# Substitutions in a nanobody against ribosomal protein L7Ae

The target was 50S ribosomal protein L7Ae: MMMDQSKIYEIIEIASQTGKIRKGVNETTKAIERGIAKIVIAAKNVEPKEIIMHLSPLCEEKNVPYIEVDSKEALGRAAGIKVATSSVAIIDFGQAEEKAKDLINFIKSKKE

The starting nanobody, numbered sequentially along its chain, was: DVQLVESGGGLVQPGGSLRLSCAASGRTSSIGTMGWFRQAPGKEREFIGAISWDSGITYYAVSEKGRFTISRDNSKNTLYLQMNSLRPEDTAVYYCAAREDGGRVDYPEDYDYWGQGTLVTVSS

Predicted complex (target, then binder):
């Protein structure tokens, strides 16, 4: 039923290394608004929560798959940086395209 | 600073195998990704594959046909390239590279440190 978060982190790393991603709330927000974000991932342990609160409704408005993971530290590592990040937008999956199909289907099934 | 030293190159007949090693020394705690490239005479440097230091995920060039395997030994800070079923067109200088931060795995310009290279010659 629930998607394994290790698979989400794996998809992010592969996209970071072989495709294209954006890191942090400002860049993520811009990617959603510009219509180039394929999926958005945000961390649940962000303080204050107001930093990421707008991402879910913005993704809903723009019809962008949105999912949350537990740890901003793990999200940062997956994105290839040495610091935590509150959010990631994947622009181009690179070599993660097939793995990403399962994640997108999972996200869509939760909405319905 | 990180220093990389490749070894294991040499002359091998078509169909043969070689294992290349790349020993990393210096500030090895800063390494984020290590990879292998090669350069045949008159050609541009070509990405072979890489491994992420933290996750252990391996990456291979899209053109790779499964003859090459990347691995590492964490206790020795050593990267390996196992090459099987070698062909004359695999003749090249093979380079080990490392970088600290994220980037594109197949872009040579995103790698901060390079070894001197080890020559692999595949010929009858």
């Amino acid at each position: 039923m629930m998607m394994d978060q290790s698979k989400i982190y794996e998809i992010i790393e592969i996209a970071s290394q072989t495709g294209k991603i954006r890191k942090g709330v400002n860049e993520t927000t811009k990617a959603i608004e510009r219509g180039i974000a394929k999926i958005v991932i945000a961390a649940k342990n962000v303080e204050p929560k107001e930093i990421i609160m707008h991402l879910s409704p913005l993704c809903e408005e723009k019809n962008v798959p949105y999912i949350e993971v537990d740890s901003k530290e793990a999200l940062g590592r997956a994105a290839g940086i040495k610091v935590a990040t509150s959010s990631v937008a994947i622009i181009d999956f690179g070599q993660a395209e097939e793995k990403a199909k399962d994640l997108i289907n999972f996200i869509k099934s939760k909405k319905e | 600073d990180v220093q990389l030293v490749e070894s294991g190159g040499g002359l091998v007949q078509p169909g043969g195998s070689l294992r290349l090693s790349c020993a990393a020394s210096g500030r090895t705690s800063s390494i984020g990704t290590m990879g292998w490239f090669r350069q045949a005479p008159g050609k541009e440097r070509e990405f072979i594959g890489a491994i992420s230091w933290d996750s252990g995920i391996t990456y291979y060039a899209v053109s790779e046909k499964g003859r090459f395997t990347i691995s590492r030994d964490n206790s020795k800070n050593t990267l390996y390239l196992q090459m099987n079923s070698l062909r004359p067109e695999d003749t090249a200088v093979y380079y080990c590279a490392a970088r600290e931060d994220g980037g594109r795995v197949d872009y040579p310009e995103d790698y901060d440190y390079w070894g001197q290279g080890t020559l692999v010659t595949v010929s009858s």

All structures, and all judgments of whether a change helped or hurt binding, were computed rather than measured.

## 1. S55→R

Predicted target affinity for variant S55→R was higher than for the starting design. In the binder's CDR2, serine had hydrogen-bonded to target E13. Arginine instead packed against target Y9 and E13, and binder I57 gained contact with target I14. A long, positive side chain probably suited this helical surface, which offered an aromatic ring beside acidic residues. This variant became the working design.

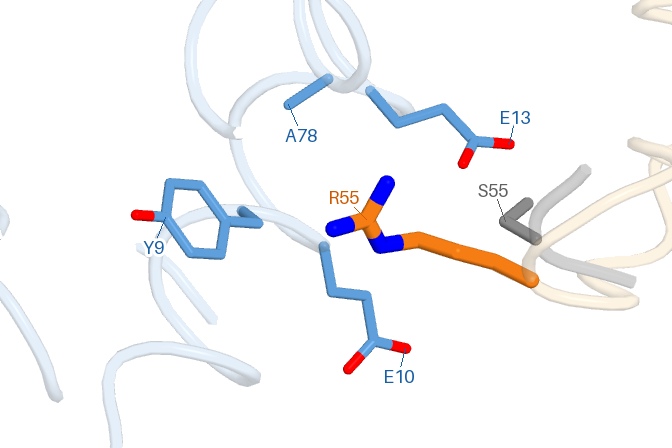
S55→R near target Y9, E10, E13 and A78, with the old side chain gray, the new one orange and target residues blue. Here and below, any dashes link polar atoms that lie close in one sampled model; the text follows the consensus of the predictions, so the two can differ.

## 2. S30→M/R99→S

In models of the complex, S30→M/R99→S bound far less favorably than the working design. Binder S30, in CDR1, had only grazed target K82, whereas R99, in CDR3, had hydrogen-bonded to target Q17. The variant could not be placed reliably on the target. Serine may have been too short to reach Q17, but the effects of the two substitutions could not be separated. Neither was kept.

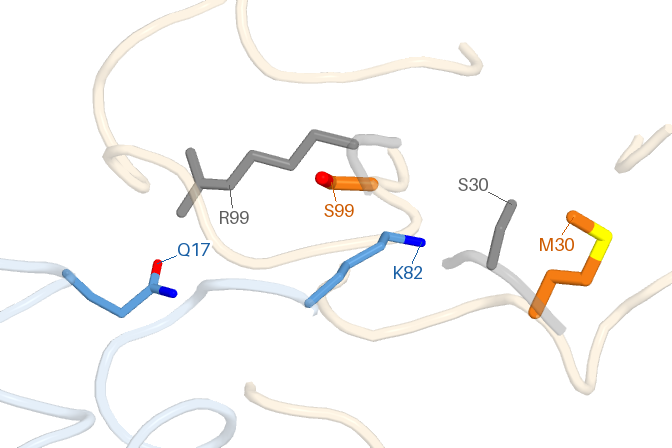
S30→M/R99→S with target Q17 and K82.

## 3. D54→R/D101→E

Under D54→R/D101→E, the interface was predicted to become much weaker, and the pair was dropped. Binder D54, in CDR2, had lightly touched target R77, and D101, in CDR3, had brushed target G80, I81 and K82. No dependable binding arrangement emerged. Putting a positive charge near R77 was one plausible cause, although the longer acid at position 101 could also have contributed.

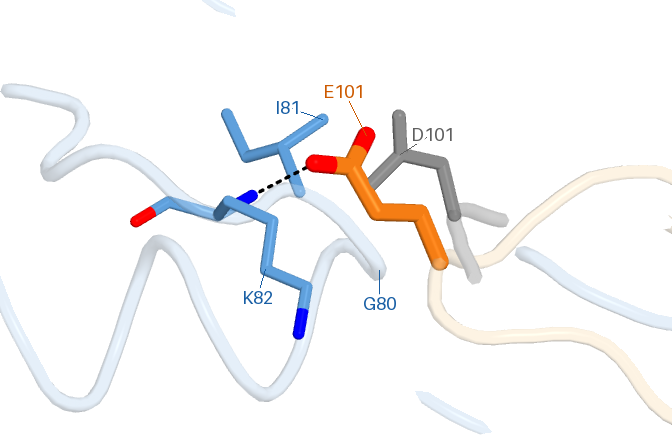
D101→E beside target G80, I81 and K82.

## 4. R104→Y

Set against the working design, R104→Y was a far weaker predicted binder. The CDR3 arginine had rested against target T18, and with tyrosine the nanobody's placement became uncertain. A rigid ring may have fitted poorly where a flexible, charged chain had lain, though that modest contact hardly explained so large a loss. Arginine stayed.

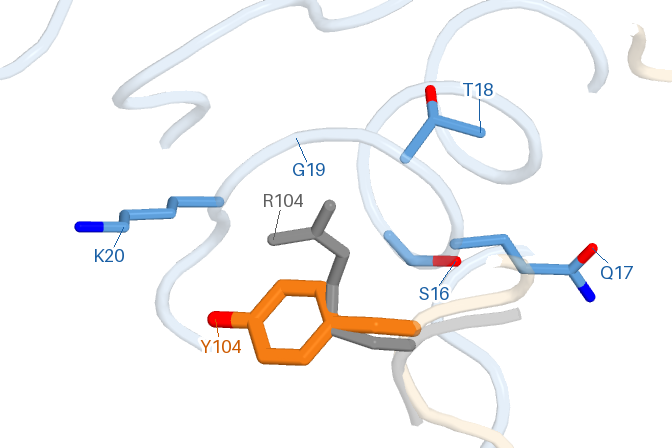
R104→Y along the target stretch from S16 to K20.

## 5. R55→K/Y59→F

The affinity of R55→K/Y59→F was estimated to be far below that of the working design. In CDR2, R55 had packed against target Y9 and E13, while Y59 had hydrogen-bonded to target E13 and lain against I14, Q17 and T18. Lysine preserved the charge and phenylalanine the ring, yet no convincing complex was found. The lost hydroxyl, the lost guanidinium group or both may have mattered. Neither substitution was carried forward.

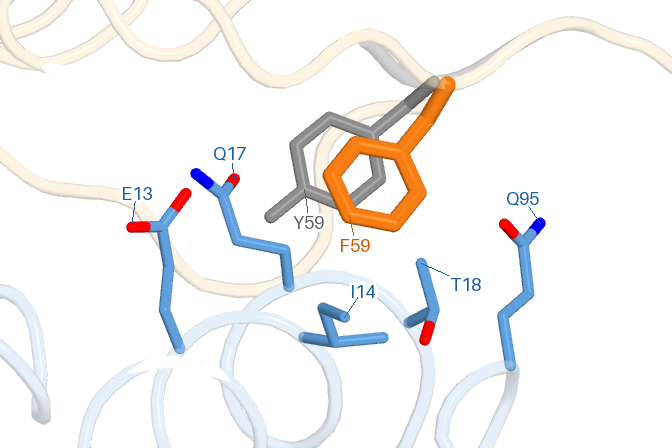
Y59→F laid onto the earlier design's pose, with target E13, I14, Q17, T18 and Q95.

## 6. S52→T

For variant S52→T, computed affinity was much lower than for the working design. Binder S52, in CDR2, had hydrogen-bonded to target E13. Threonine also offered a hydroxyl, but the variant had no well-defined position on the target. The added methyl group may have crowded the site or turned the hydroxyl away. Serine was retained.

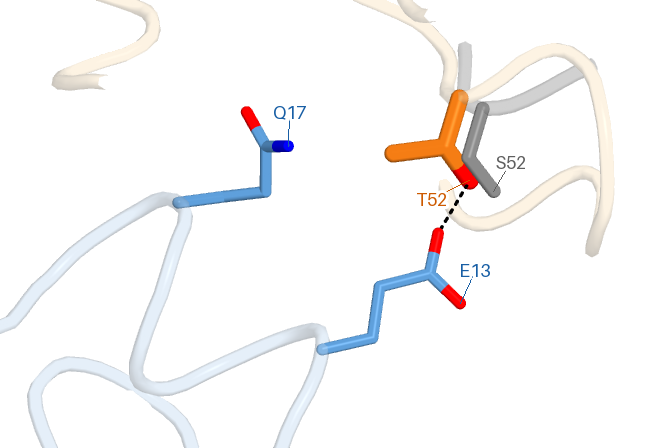
S52→T near target E13 and Q17.

## 7. R99→K/G102→P

In the modelled complex, R99→K/G102→P bound less favorably than the working design. Both substitutions lay in CDR3. R99 had hydrogen-bonded to target Q17, but lysine made no stable contact here. G102 had formed a backbone-to-backbone hydrogen bond with target G80, whereas proline, which has no amide hydrogen to donate, merely packed against it.

Other contacts shifted too: binder T33 lost its bond to target Q17, and binder Y59 traded packing on target I14 for E13. The lost hydrogen bonds plausibly explained the decline, but neither substitution could be blamed alone. The pair was set aside.

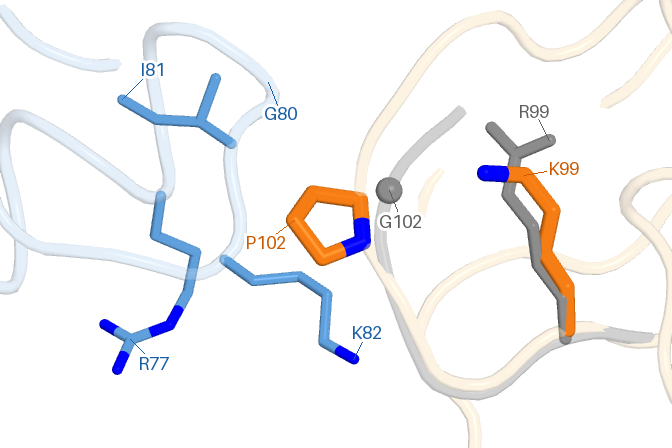
R99→K/G102→P with the old binder laid onto the new pose, beside target R77, G80, I81 and K82.

## 8. S52→R/D101→G

With S52→R/D101→G, the interface was expected to weaken greatly. The variant replaced the serine bonded to target E13 and the aspartate skimming target G80, I81 and K82, and its own contacts could not be established. Arginine could in principle pair with E13, but may have been too bulky, while glycine may have loosened CDR3. The working design was unchanged.

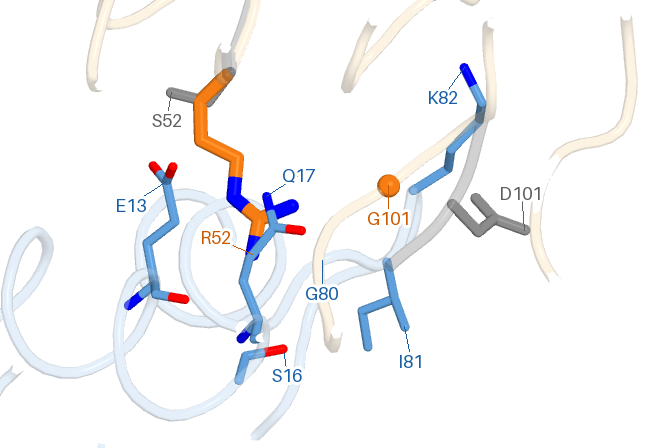
S52→R/D101→G laid onto the earlier design's pose, with target E13, S16, Q17 and G80 to K82.

## 9. S52→T/R99→L

Compared with the working design, S52→T/R99→L was modelled as a much weaker binder and was discarded. The original side chains had hydrogen-bonded to target E13 and Q17, respectively, and leucine had no polar group for such a bond. No trustworthy structure resulted. Because S52→T had already caused a large loss alone, this variant revealed little about leucine.

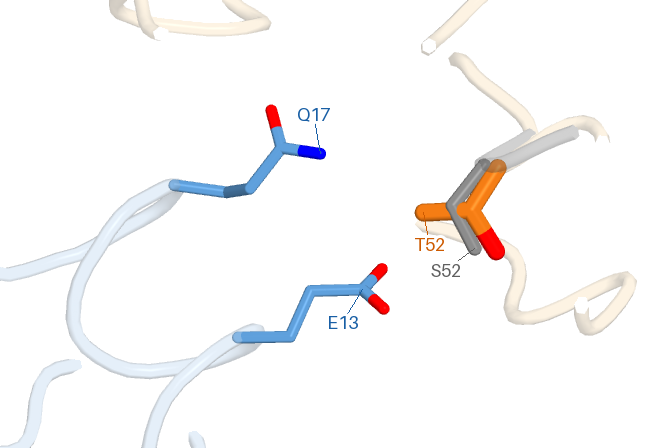
S52→T laid onto the earlier design's pose, near target E13 and Q17.

## 10. Y59→L

The estimated affinity of Y59→L fell far short of the working design's. Leucine removed both the hydroxyl that had bonded to target E13 and the ring that had covered target I14, Q17 and T18. The binding geometry was left unresolved. Hydrophobicity alone was apparently insufficient at this position, and tyrosine remained.

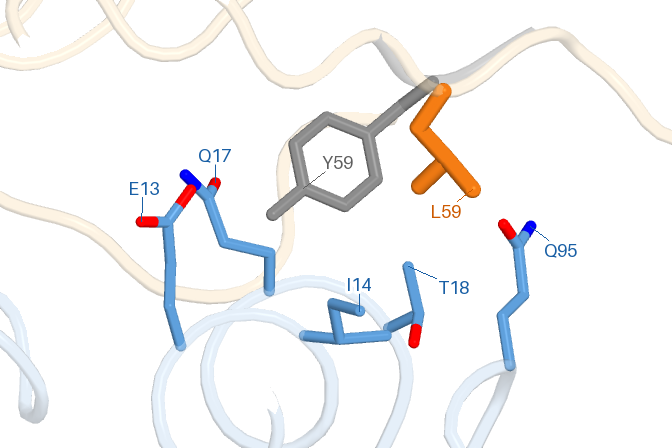
Y59→L laid onto the earlier design's pose, with target E13, I14, Q17, T18 and Q95.

## 11. S30→D/G32→Y

Variant S30→D/G32→Y had higher predicted affinity than the working design. In CDR1, G32 had made no consistent target contact. Tyrosine packed against target E13, Q17, A78 and G80 and hydrogen-bonded to the backbone of A78, bridging two helical segments. Binder position 30 stayed peripheral: serine had grazed target K82, and aspartate grazed both R77 and K82.

Elsewhere, the backbone of binder I31 gained a hydrogen bond to target R77, binder R55 reached target E10, and binder Y59 switched its hydrogen bond from target E13 to Q17. Binder R99 and R104 lost their contacts with target Q17 and T18, respectively. The new tyrosine seemed the likelier source of the gain, although an acid near two basic residues could have helped, and neither was tested alone. Both entered the working design.

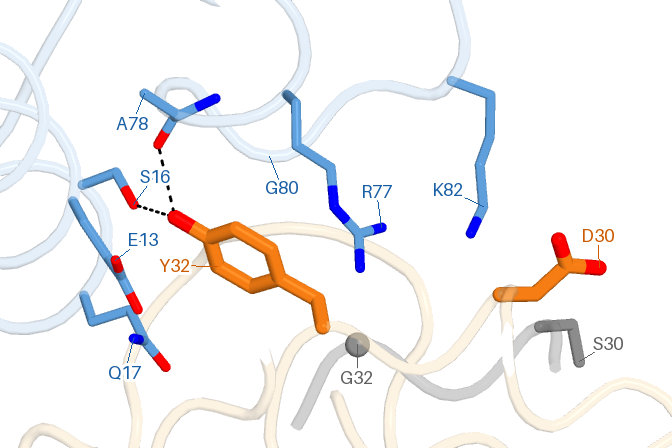
S30→D/G32→Y with target E13, S16, Q17, R77, A78, G80 and K82.

## 12. D54→R

When modelled with the target, D54→R bound less favorably than the new working design. Binder D54 had by now formed a salt bridge with target R77, and arginine replaced it with two positive charges close together. Binder I31 also lost its bond to R77. New hydrogen bonds from binder Y32 and R104 to the target backbone apparently did not compensate. Charge repulsion was the simplest inference, and aspartate was kept.

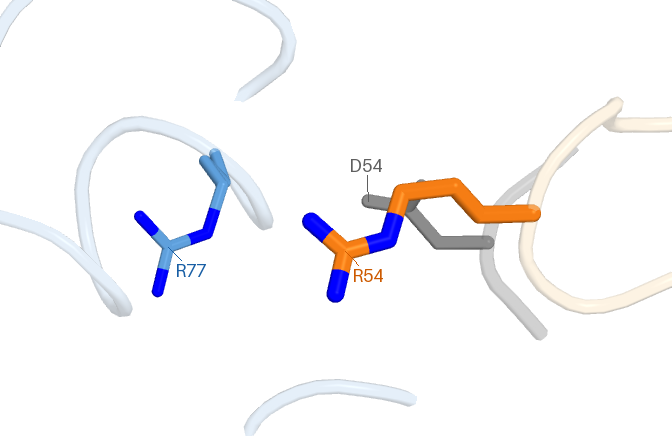
D54→R beside target R77.

## 13. S52→I

Under S52→I, the computed interface became far weaker. Isoleucine could not supply serine's hydrogen bond to target E13, and no reliable placement was found. Like threonine, it branches close to the backbone, so the two results together suggested a site with little spare room. Serine again stayed.

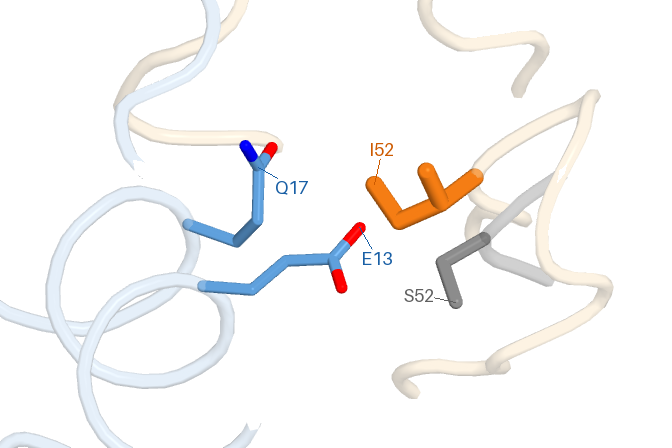
S52→I near target E13 and Q17.

## 14. V105→Q

Beside the working design, V105→Q was predicted to be a much weaker binder and was not adopted. This CDR3 valine had packed against target Q17 and shared a backbone-to-backbone hydrogen bond with it. Glutamine retained the same backbone groups, yet the complex could not be modelled with confidence. The compact, nonpolar valine may have held the loop in position for that bond.

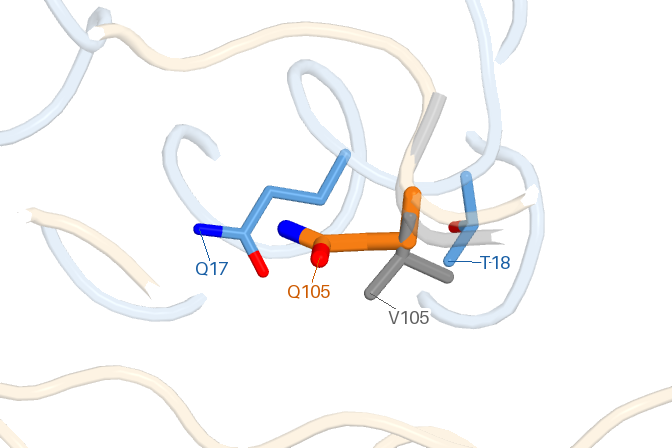
V105→Q with target Q17 and T18.

## 15. S52→R/I57→L

Affinity for S52→R/I57→L was estimated to be much lower than for the working design. In CDR2, S52 had bonded to target E13, and I57 had nestled against target E10 and I14. The variant gave no clear binding mode. Crowding at position 52 would have fitted the earlier results, leaving the effect of leucine unknown. Both substitutions were dropped.

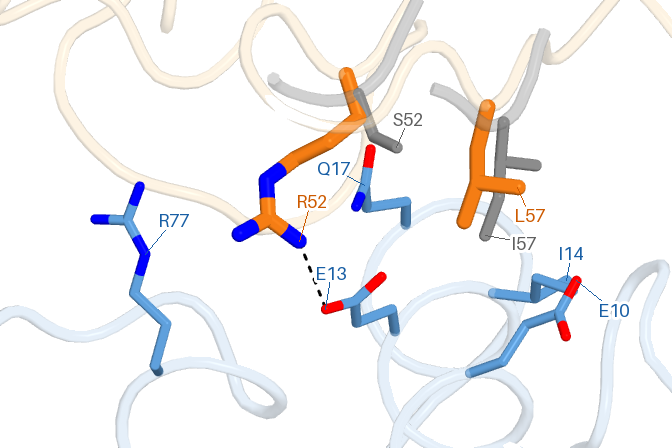
S52→R/I57→L with target E10, E13, I14, Q17 and R77.

## 16. R99→K

Predicted affinity for variant R99→K exceeded that of the working design. Binder R99 had lacked a stable target contact since the CDR1 changes. Lysine restored a hydrogen bond to target Q17, while binder Y59 stopped packing against that residue. The shorter side chain may have fitted the rearranged site better, and it was kept.

Variant 7 had included the same substitution, but with G102→P and before the CDR1 changes. Either difference could have accounted for the opposite outcome.

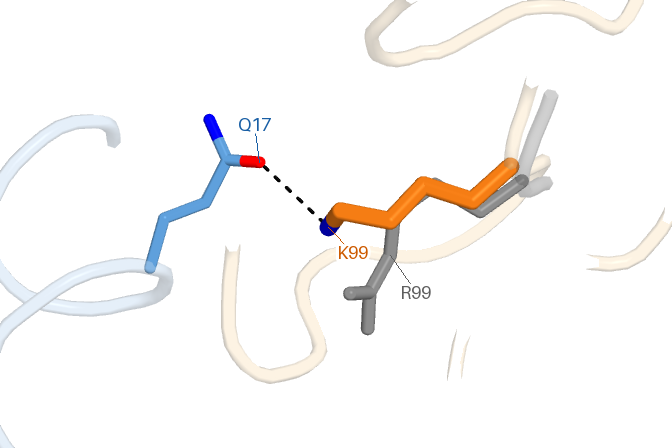
R99→K beside target Q17.

## The resulting design and what the predictions favored

The best design carried S30→D/G32→Y/S55→R/R99→K. It was predicted to bind far better than the start, with moderate confidence in the modelled interface.

Its sequence was: DVQLVESGGGLVQPGGSLRLSCAASGRTSDIYTMGWFRQAPGKEREFIGAISWDRGITYYAVSEKGRFTISRDNSKNTLYLQMNSLRPEDTAVYYCAAKEDGGRVDYPEDYDYWGQGTLVTVSS

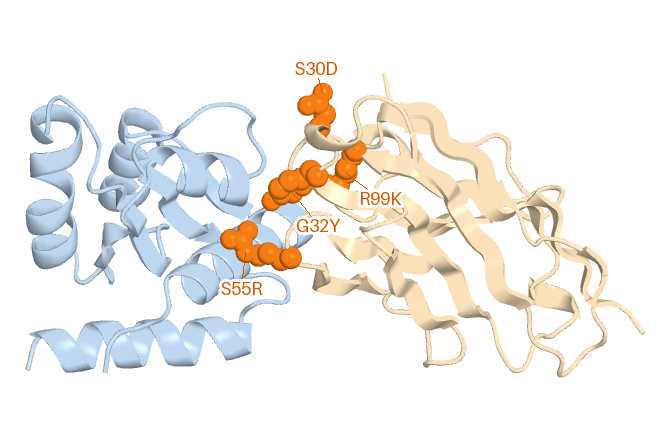
The whole final complex, with the target pale blue, the binder pale orange and the side chains that differ from the start as orange spheres.

The predictions favored a binder that covered the target helix from Y9 to T18. In CDR2, this meant a small serine at 52 bonded to target E13, and an arginine at 55 that packed against target Y9 and E10 and ultimately formed a salt bridge with E13. Nonpolar I57 and aromatic Y59 covered target I14. Target Q17 was a hub for hydrogen bonds, favoring polar partners at binder T33, Y59 and K99, along with the backbone of a compact valine at 105. Binder R104 again lay against target T18.

Toward the target's R77 to K82 segment, the models favored a bridging tyrosine at binder position 32, introduced together with D30. Acidic binder residues met the target's basic ones, D54 pairing with R77 and E100 with K82, while glycine at 102 kept a backbone bond to target G80.

The predictions argued against enlarging binder S52, placing a positive charge at 54, or introducing leucine at 59, tyrosine at 104 or glutamine at 105. Phenylalanine at 59 and proline at 102 also looked best avoided, though each was tested only alongside another substitution.